# Designing a minibinder against endoribonuclease L-PSP

An arginine projects from a strand of this target, with glutamates and an isoleucine for neighbours, so a binder meets positive charge, negative charge and nonpolar surface close together. The target is endoribonuclease L-PSP from Alphaproteobacteria, possibly a single domain of it, and the binder has 93 residues. All structures and binding effects described here are computed, not measured.

Target sequence: MPEGVEDQVRSAFEKIGSVLAEAGLGHDAIVEMTTYHVGIEDHFDLFNEIRCEYVTEPFPAWTAVEVASLRRPGAIVEIRVIASSV

Starting binder: MELSEELKDAIREAESVAGDREAYLNALVELYRQPLSEEEKEEVFEELARADPKRYVRLLHYVIGPGGDDEFRAREYERDEDGRIVRIERWEN

Folding the sequences together gives this model.
């Protein structure tokens, strides 16, 4: 498994956290996460392992799906989150 | 779009506990565990944000793959001076 993929997943969660921090929030404010995977069987376990380093209880609603492709050539995962300040 | 009455009812139930952060976040999590389309997830967020803009933040798409280029790094929301959510799409390169 490419080491670059692991670093990219960590970077994505750290950048998500940085935007949340601008609103005074942490990763624990995430209530919904949708992830879109190309080749989900190849990378899901690594993705989930890293996700658990950032997203802890209470866990968000999480939808992970296989897609045929993502708009960016060579992309393997797209992440979207919804968070609440309450 | 117009949300179904069932979803509007679920939003109202979540709002009924908004004074209790744990109960509220759990209610939102349960709401989003329903099989919602992407459009429905967006509209639910917009309805919640309309009720109390200081309460809600929608974040970010990140695209991950070999090469690591950030062409589609983020779509993000900011709050304005009144606490209202303003949608920001950020495209790089």
């Amino acid at each position: 498994m490419p080491e670059g993929v692991e670093d990219q997943v960590r970077s994505a969660f750290e950048k998500i956290g940085s935007v949340l921090a601008e609103a005074g929030l942490g990763h624990d404010a995430i209530v919904e996460m949708t992830t879109y995977h190309v080749g989900i069987e190849d990378h899901f376990d690594l993705f989930n392992e890293i996700r658990c380093e950032y997203v802890t209880e209470p866990f968000p609603a999480w939808t992970a799906v296989e897609v045929a492709s993502l708009r960016r050539p060579g992309a393997i995962v797209e992440i979207r989150v919804i968070a609440s300040s309450v | 779009m117009e949300l179904s009455e069932e979803l509007k009812d679920a939003i109202r139930e979540a709002e009924s506990v908004a004074g209790d952060r744990e109960a509220y976040l759990n209610a939102l999590v349960e709401l989003y565990r329903q099989p919602l389309s992407e459009e429905e997830k967006e509209e639910v967020f917009e309805e919640l944000a309309r009720a109390d803009p200081k309460r809600y933040v929608r974040l970010l798409h990140y695209v991950i793959g070999p090469g690591g280029d950030d062409e589609f790094r983020a779509r993000e929301y900011e709050r304005d001076e009144d606490g209202r959510i303003v949608r920001i799409e950020r495209w790089e390169n």

The arginine is target R80. The binder's first strand pairs with the strand that carries it, while binder helices 2 and 3 lie over target V31, E32 and I82. Mutations are always in the binder. Each mutant is made from, and compared with, the best design so far, called the reference.

## Y56T + L60I

Y56T + L60I is predicted to bind better. Both positions lie on strand 1. Y56 rests against target S84, whereas T56 forms backbone hydrogen bonds with target S85. L60 only grazes the target, but I60 nestles against target I16, V19, L20 and V81 and pairs with the V81 backbone, a role binder L59 plays in the starting design. The strand appears to slip by one residue. Both new side chains are β-branched, which suits a strand, though their effects cannot be separated. This mutant becomes the reference.

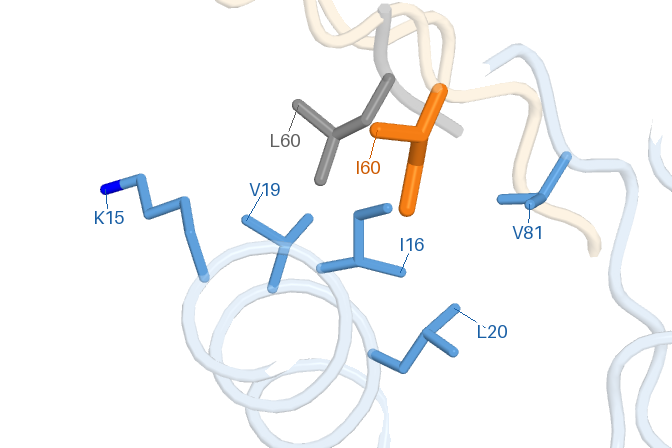
L60I beside target I16, V19, L20 and V81, with the old side chain gray, the new one orange and target residues blue. Each close-up shows one of several predicted models, with close polar atoms joined by dashes; only those that persist from model to model count as bonds in the text.

## K41Y + L59Y + Y62W

With K41Y + L59Y + Y62W, the modelled interaction gets much weaker. On helix 3, Y41 still hydrogen-bonds to target E32, but loses the lysine's salt bridge there and its hydrogen bond to target T34. On strand 1, Y59 keeps target R80 and gives up I82, while W62 keeps target K15 and I16 and gives up A12. Any of these larger side chains could be a poor fit, and none is kept.

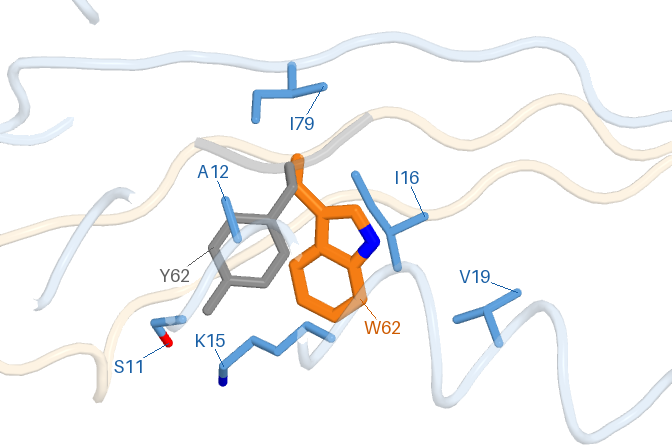
Y62W near target A12, K15, I16 and I79.

## R33L + Y62E

R33L + Y62E is predicted to destabilize the complex severely, and no reliable pose emerges. In the reference, R33 of helix 2 touches target A61, and Y62 lies across target A12, K15 and I16. Glutamate might seem a partner for K15, but it replaces a broad ring with a charge beside nonpolar residues. That is a plausible cost, although R33L may contribute. The reference stands.

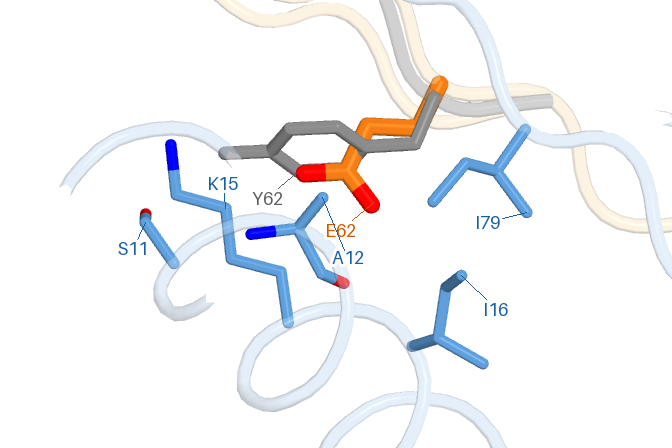
Y62E with target A12, K15, I16 and I79.

## L59T + D70P

L59T + D70P is predicted to bind worse. The pose shifts: position 59 leaves target R80 and I82, and the threonine instead touches target V19 and pairs with the V81 backbone. Binder R21 also loses its salt bridge to target D28. Loop position 70 only brushes target R72 before and after, though proline could constrain the loop. The altered strand pairing may explain the loss, and both mutations are dropped.

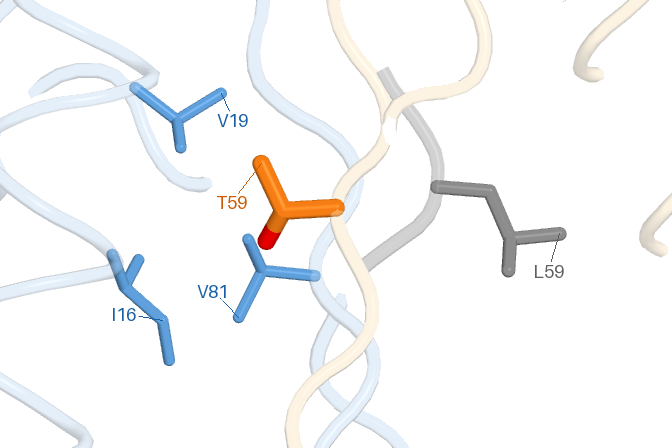
L59T near target I16, V19 and V81, with the old binder laid onto the new pose.

## E38D + L59H + V63M

E38D + L59H + V63M leaves predicted binding about the same. On helix 3, the shorter D38 preserves the hydrogen bond to target Y36 and the salt bridge to R80. H59 covers target R80 and I82 as leucine does. M63, on strand 1, reaches beyond target R72 and E78 to L70 and A75, yet the wider contact brings no net gain. The reference is unchanged.

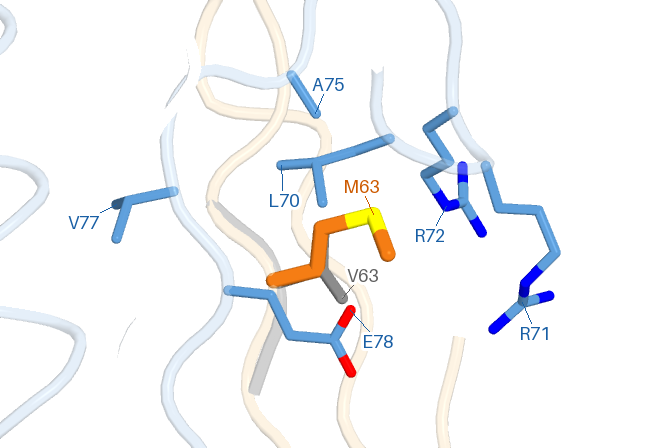
V63M among target L70, R72, A75 and E78.

## D52K + K54V + R58I + E78R

The modelled interaction gets stronger with D52K + K54V + R58I + E78R. Binder positions 52, in a loop, and 78, on strand 2, have no lasting target contact, and loop position 54 only skims the target's C-terminus. I58 retains the backbone pairing with target A83 but loses the arginine's contacts with target L20 and A23. Elsewhere, binder Y24 gains a hydrogen bond to target S84. These contacts do not clearly explain the improvement. All four mutations enter the reference.

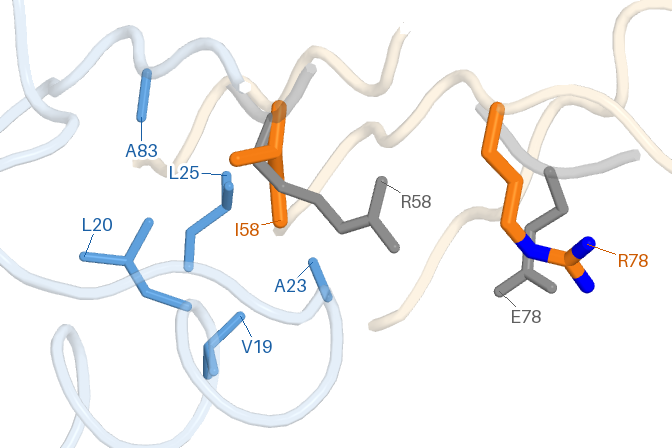
R58I and E78R, with target L20, A23 and A83.

## L28A + E38D

L28A + E38D is predicted to bind far worse, with no dependable pose. In the reference, L28 of helix 2 sits against target V31, and E38 hydrogen-bonds to target Y36. Since E38D appears in an earlier neutral mutant, suspicion falls on L28A: alanine may be too short to cover V31 or to support the binder's own helix packing. Neither mutation is retained.

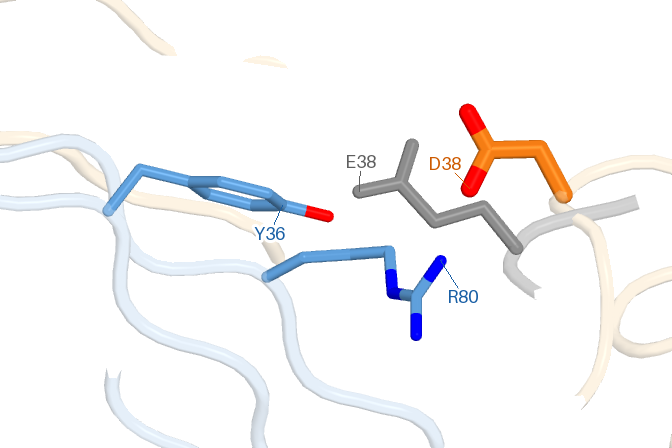
E38D near target Y36 and R80, with the mutant laid onto the earlier design's pose.

## Y32F + H61R

Y32F + H61R is predicted to stabilize the complex. On helix 2, F32 keeps the tyrosine's contacts with target V31, E32 and I82, shedding a hydroxyl that may be costly to bury. On strand 1, H61 hydrogen-bonds to target E78, and R61 turns this into a salt bridge, despite lying near the like charge of target R80. Either change could account for the gain, and both are carried forward.

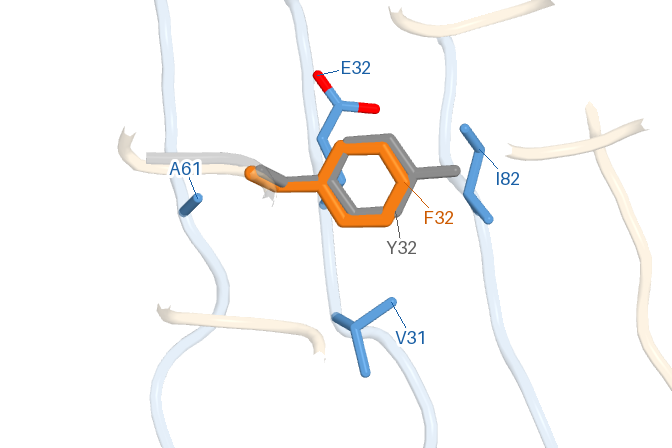
Y32F against target V31, E32, A61 and I82.

## R55A + E71T + F72V

Predicted binding hardly moves with R55A + E71T + F72V. At the start of strand 1, A55 loses the arginine's hydrogen bond to the target V86 backbone, but still touches that residue and pairs with target S85. On strand 2, T71 forfeits salt bridges to target R71 and R72, and V72 largely withdraws from target K15 and V19. These peripheral contacts seem dispensable, unless the changes offset one another. The reference stays.

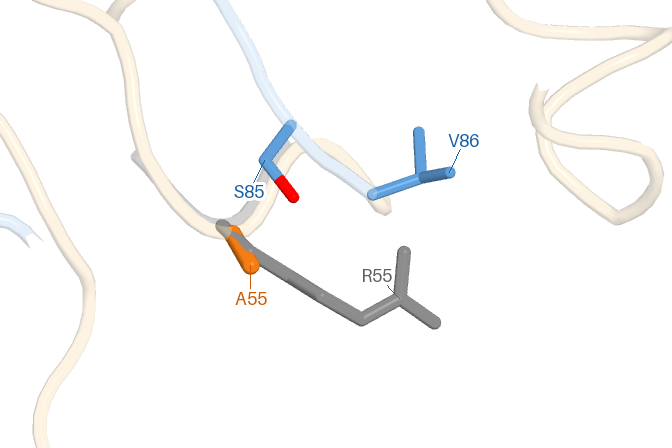
R55A beside target S85 and V86.

## L25K + I60A + E92D

L25K + I60A + E92D has little effect on the modelled interaction. On helix 2, K25 trades contact with target V31 for hydrogen bonds to the backbone of target D28 and P58. A60 loses the isoleucine's nonpolar contacts but still pairs with target V81, and D92 on strand 3 keeps the salt bridge to target K15. Backbone pairing may matter more than bulk at position 60, or K25 may compensate. The mutant is not adopted.

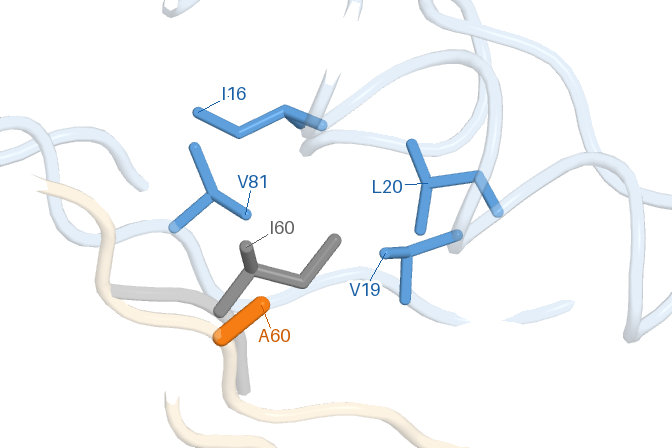
I60A facing target I16, V19, L20 and V81.

## F32I + E71W

F32I + E71W is predicted to destabilize the complex greatly. I32 still meets target E32 and I82 but no longer reaches V31. W71 leans on target R72 in place of the glutamate's salt bridges. Losing those bridges is tolerated in the E71T mutant, so the missing ring at 32 is a likelier cause, though tryptophan's bulk is not excluded. Both mutations are discarded.

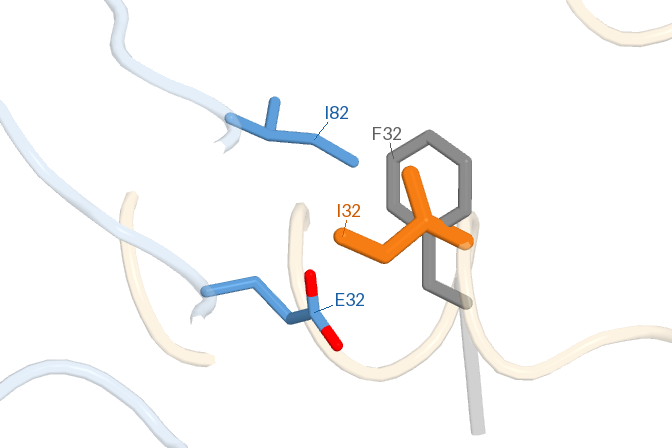
F32I near target E32 and I82, with the old binder laid onto the new pose.

## E43A + V57A + F72L

For E43A + V57A + F72L, the prediction is better binding. Position 43 on helix 3 has no persistent target contact in either form. A57 on strand 1 loosens the valine's contact with target S84, and L72 covers target K15 and V19 as phenylalanine does. Nearby, binder R55 gains backbone pairing with target S85, and binder A18 reaches target V86. The target's tail may settle more comfortably, but the cause is uncertain. This mutant is the new reference.

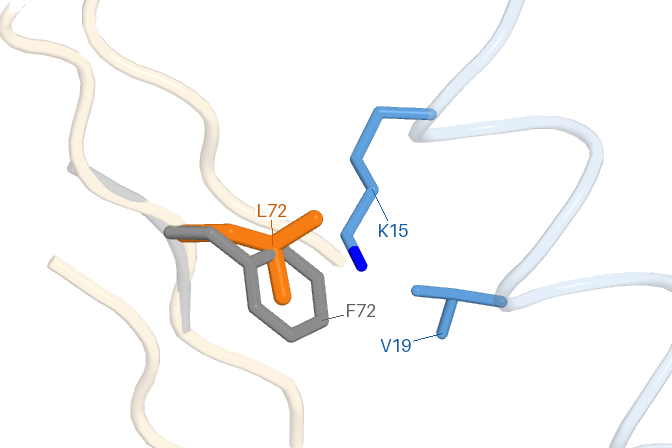
F72L against target K15 and V19.

## L25V + R55Q

L25V + R55Q is predicted to bind about as well as the reference. V25 moves from target V31 to P58, and binder R21 loses its salt bridge to target D28. Q55 preserves both the pairing with target S85 and the contact with V86, as expected if position 55 works mostly through its backbone. Neither mutation is taken up.

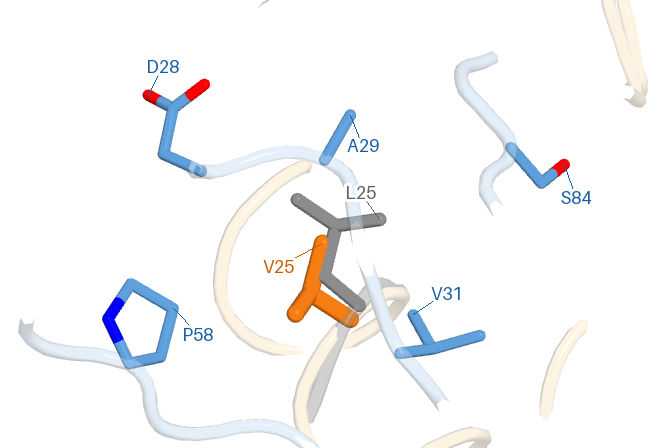
L25V near target D28, V31 and P58.

## Y24H + I64V

The modelled interaction is essentially unchanged by Y24H + I64V. On helix 2, H24 loses the tyrosine's hydrogen bond to target S84 and touches only V86. At the end of strand 1, I64 contacts target Q8, V9, A12 and V77 and pairs with the V77 backbone, whereas V64 retains only Q8. The contacts do not show why these losses cost so little. The reference remains.

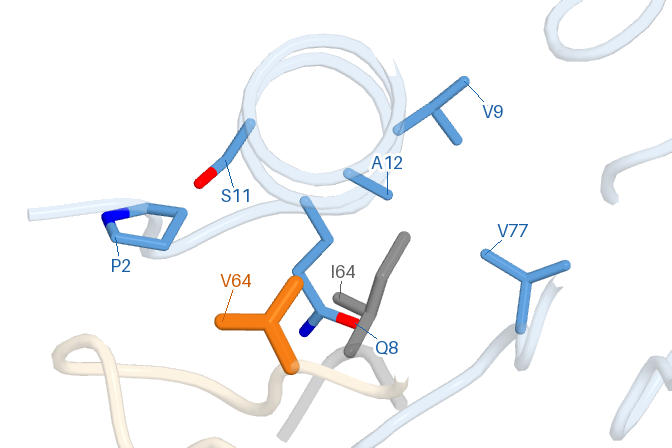
I64V among target Q8, V9, A12 and V77.

## R61I + I64T

R61I + I64T is predicted to leave the complex about as stable. I61 rests on target E78 and R80, giving up both the attraction to the first and the repulsion from the second, which may cancel. T64 keeps the pairing with target V77 and exchanges much of the isoleucine's packing for hydrogen bonds to the backbone of target I76 and V77. Neither is carried forward.

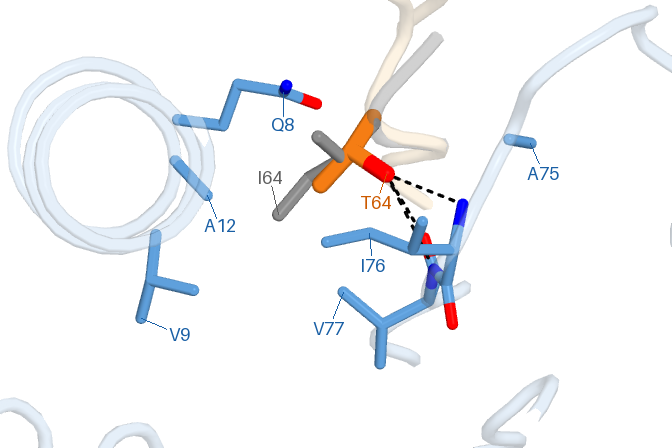
I64T with target A12, I76 and V77.

## F32V + L48H + R61Y + I64F

F32V + L48H + R61Y + I64F is predicted to bind much worse, and its pose cannot be trusted. V32 removes the ring that spans target V31, E32 and I82, echoing F32I. L48 on helix 3 scarcely meets target S84, so histidine there might instead disturb the binder's fold. Y61 cannot form the salt bridge to target E78, and F64 may crowd the space beside target A12 and V77. The blame cannot be assigned, and the reference holds.

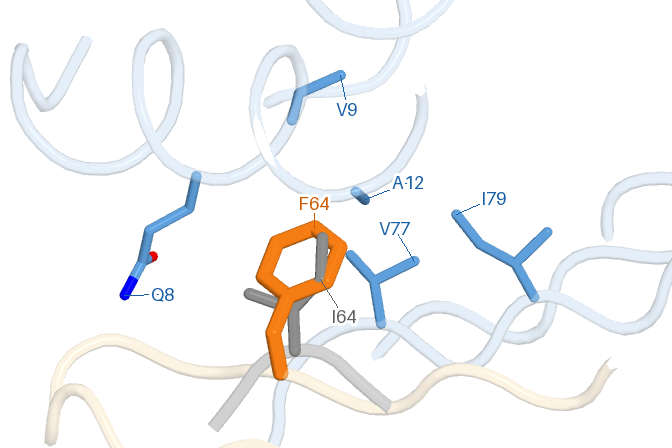
I64F beside target Q8, V9, A12 and V77.

## F45M + Y62M

Under F45M + Y62M, the modelled interaction weakens sharply. M45 on helix 3 still touches target I82, and M62 keeps the tyrosine's contacts with target A12, K15 and I16 and its pairing with I79. Binder R33 loses its hold on target F59 and A61. The contacts at the mutated positions do not explain the drop, but flexible methionines may fill these spaces less well than flat rings. Neither mutation is kept.

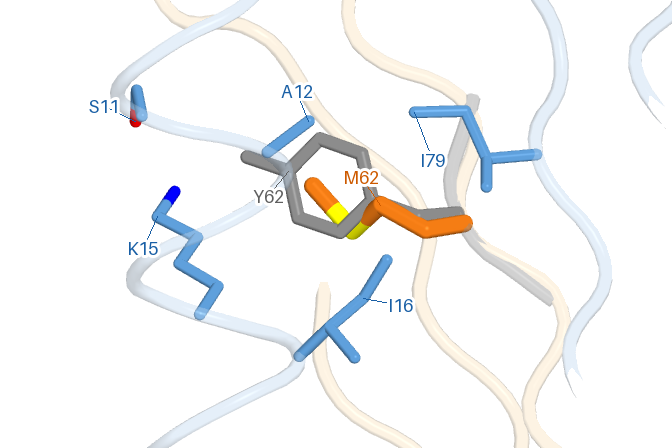
Y62M against target A12, K15, I16 and I79.

## What this target wants from a binder

The best design is the reference obtained with E43A + V57A + F72L. It also carries Y32F, D52K, K54V, Y56T, R58I, L60I, H61R and E78R, and is predicted to bind far better than the starting binder, with a confidently modelled interface.

Final binder: MELSEELKDAIREAESVAGDREAYLNALVELFRQPLSEEEKEAVFEELARAKPVRTAILIRYVIGPGGDDELRAREYRRDEDGRIVRIERWEN

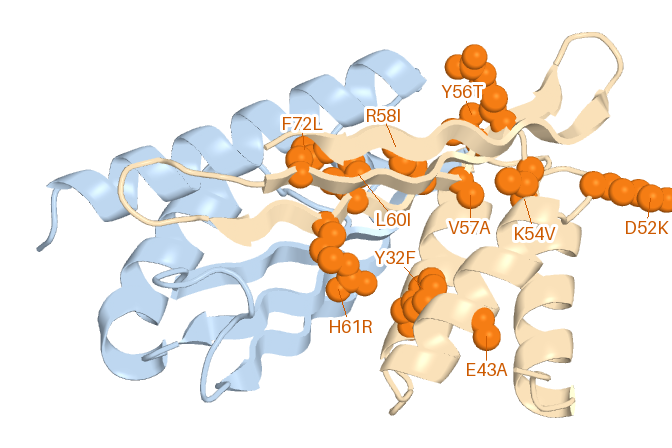
The whole final complex, with the target pale blue, the binder pale orange and side chains that differ from the start as orange spheres.

The predictions favor a binder strand, spanning positions 55 to 64, that pairs with the backbone of target S85, A83, V81, I79 and V77. Along it, they favor tyrosine at 62, against the target helix at A12, K15 and I16. Every mutant replacing it, whether with tryptophan, glutamate or methionine, fares far worse, though each carries other mutations. Isoleucine suits 60 and 64, with smaller residues tolerated. Leucine or histidine fits at 59, and arginine or isoleucine at 61.

From the helices, the predictions favor leucine at 28 and phenylalanine at 32 over target V31, with F32 and F45 covering target I82. An acid at 38 meets target R80 and Y36, and lysine at 41 meets target E32 and T34. Binder positions 25 and 55 accept varied side chains.

The changes to avoid, judging from combined mutations, are shrinking 28, removing the ring at 32 or 45, replacing Y62, and introducing bulky aromatics at 41, 59, 61, 64 or 71.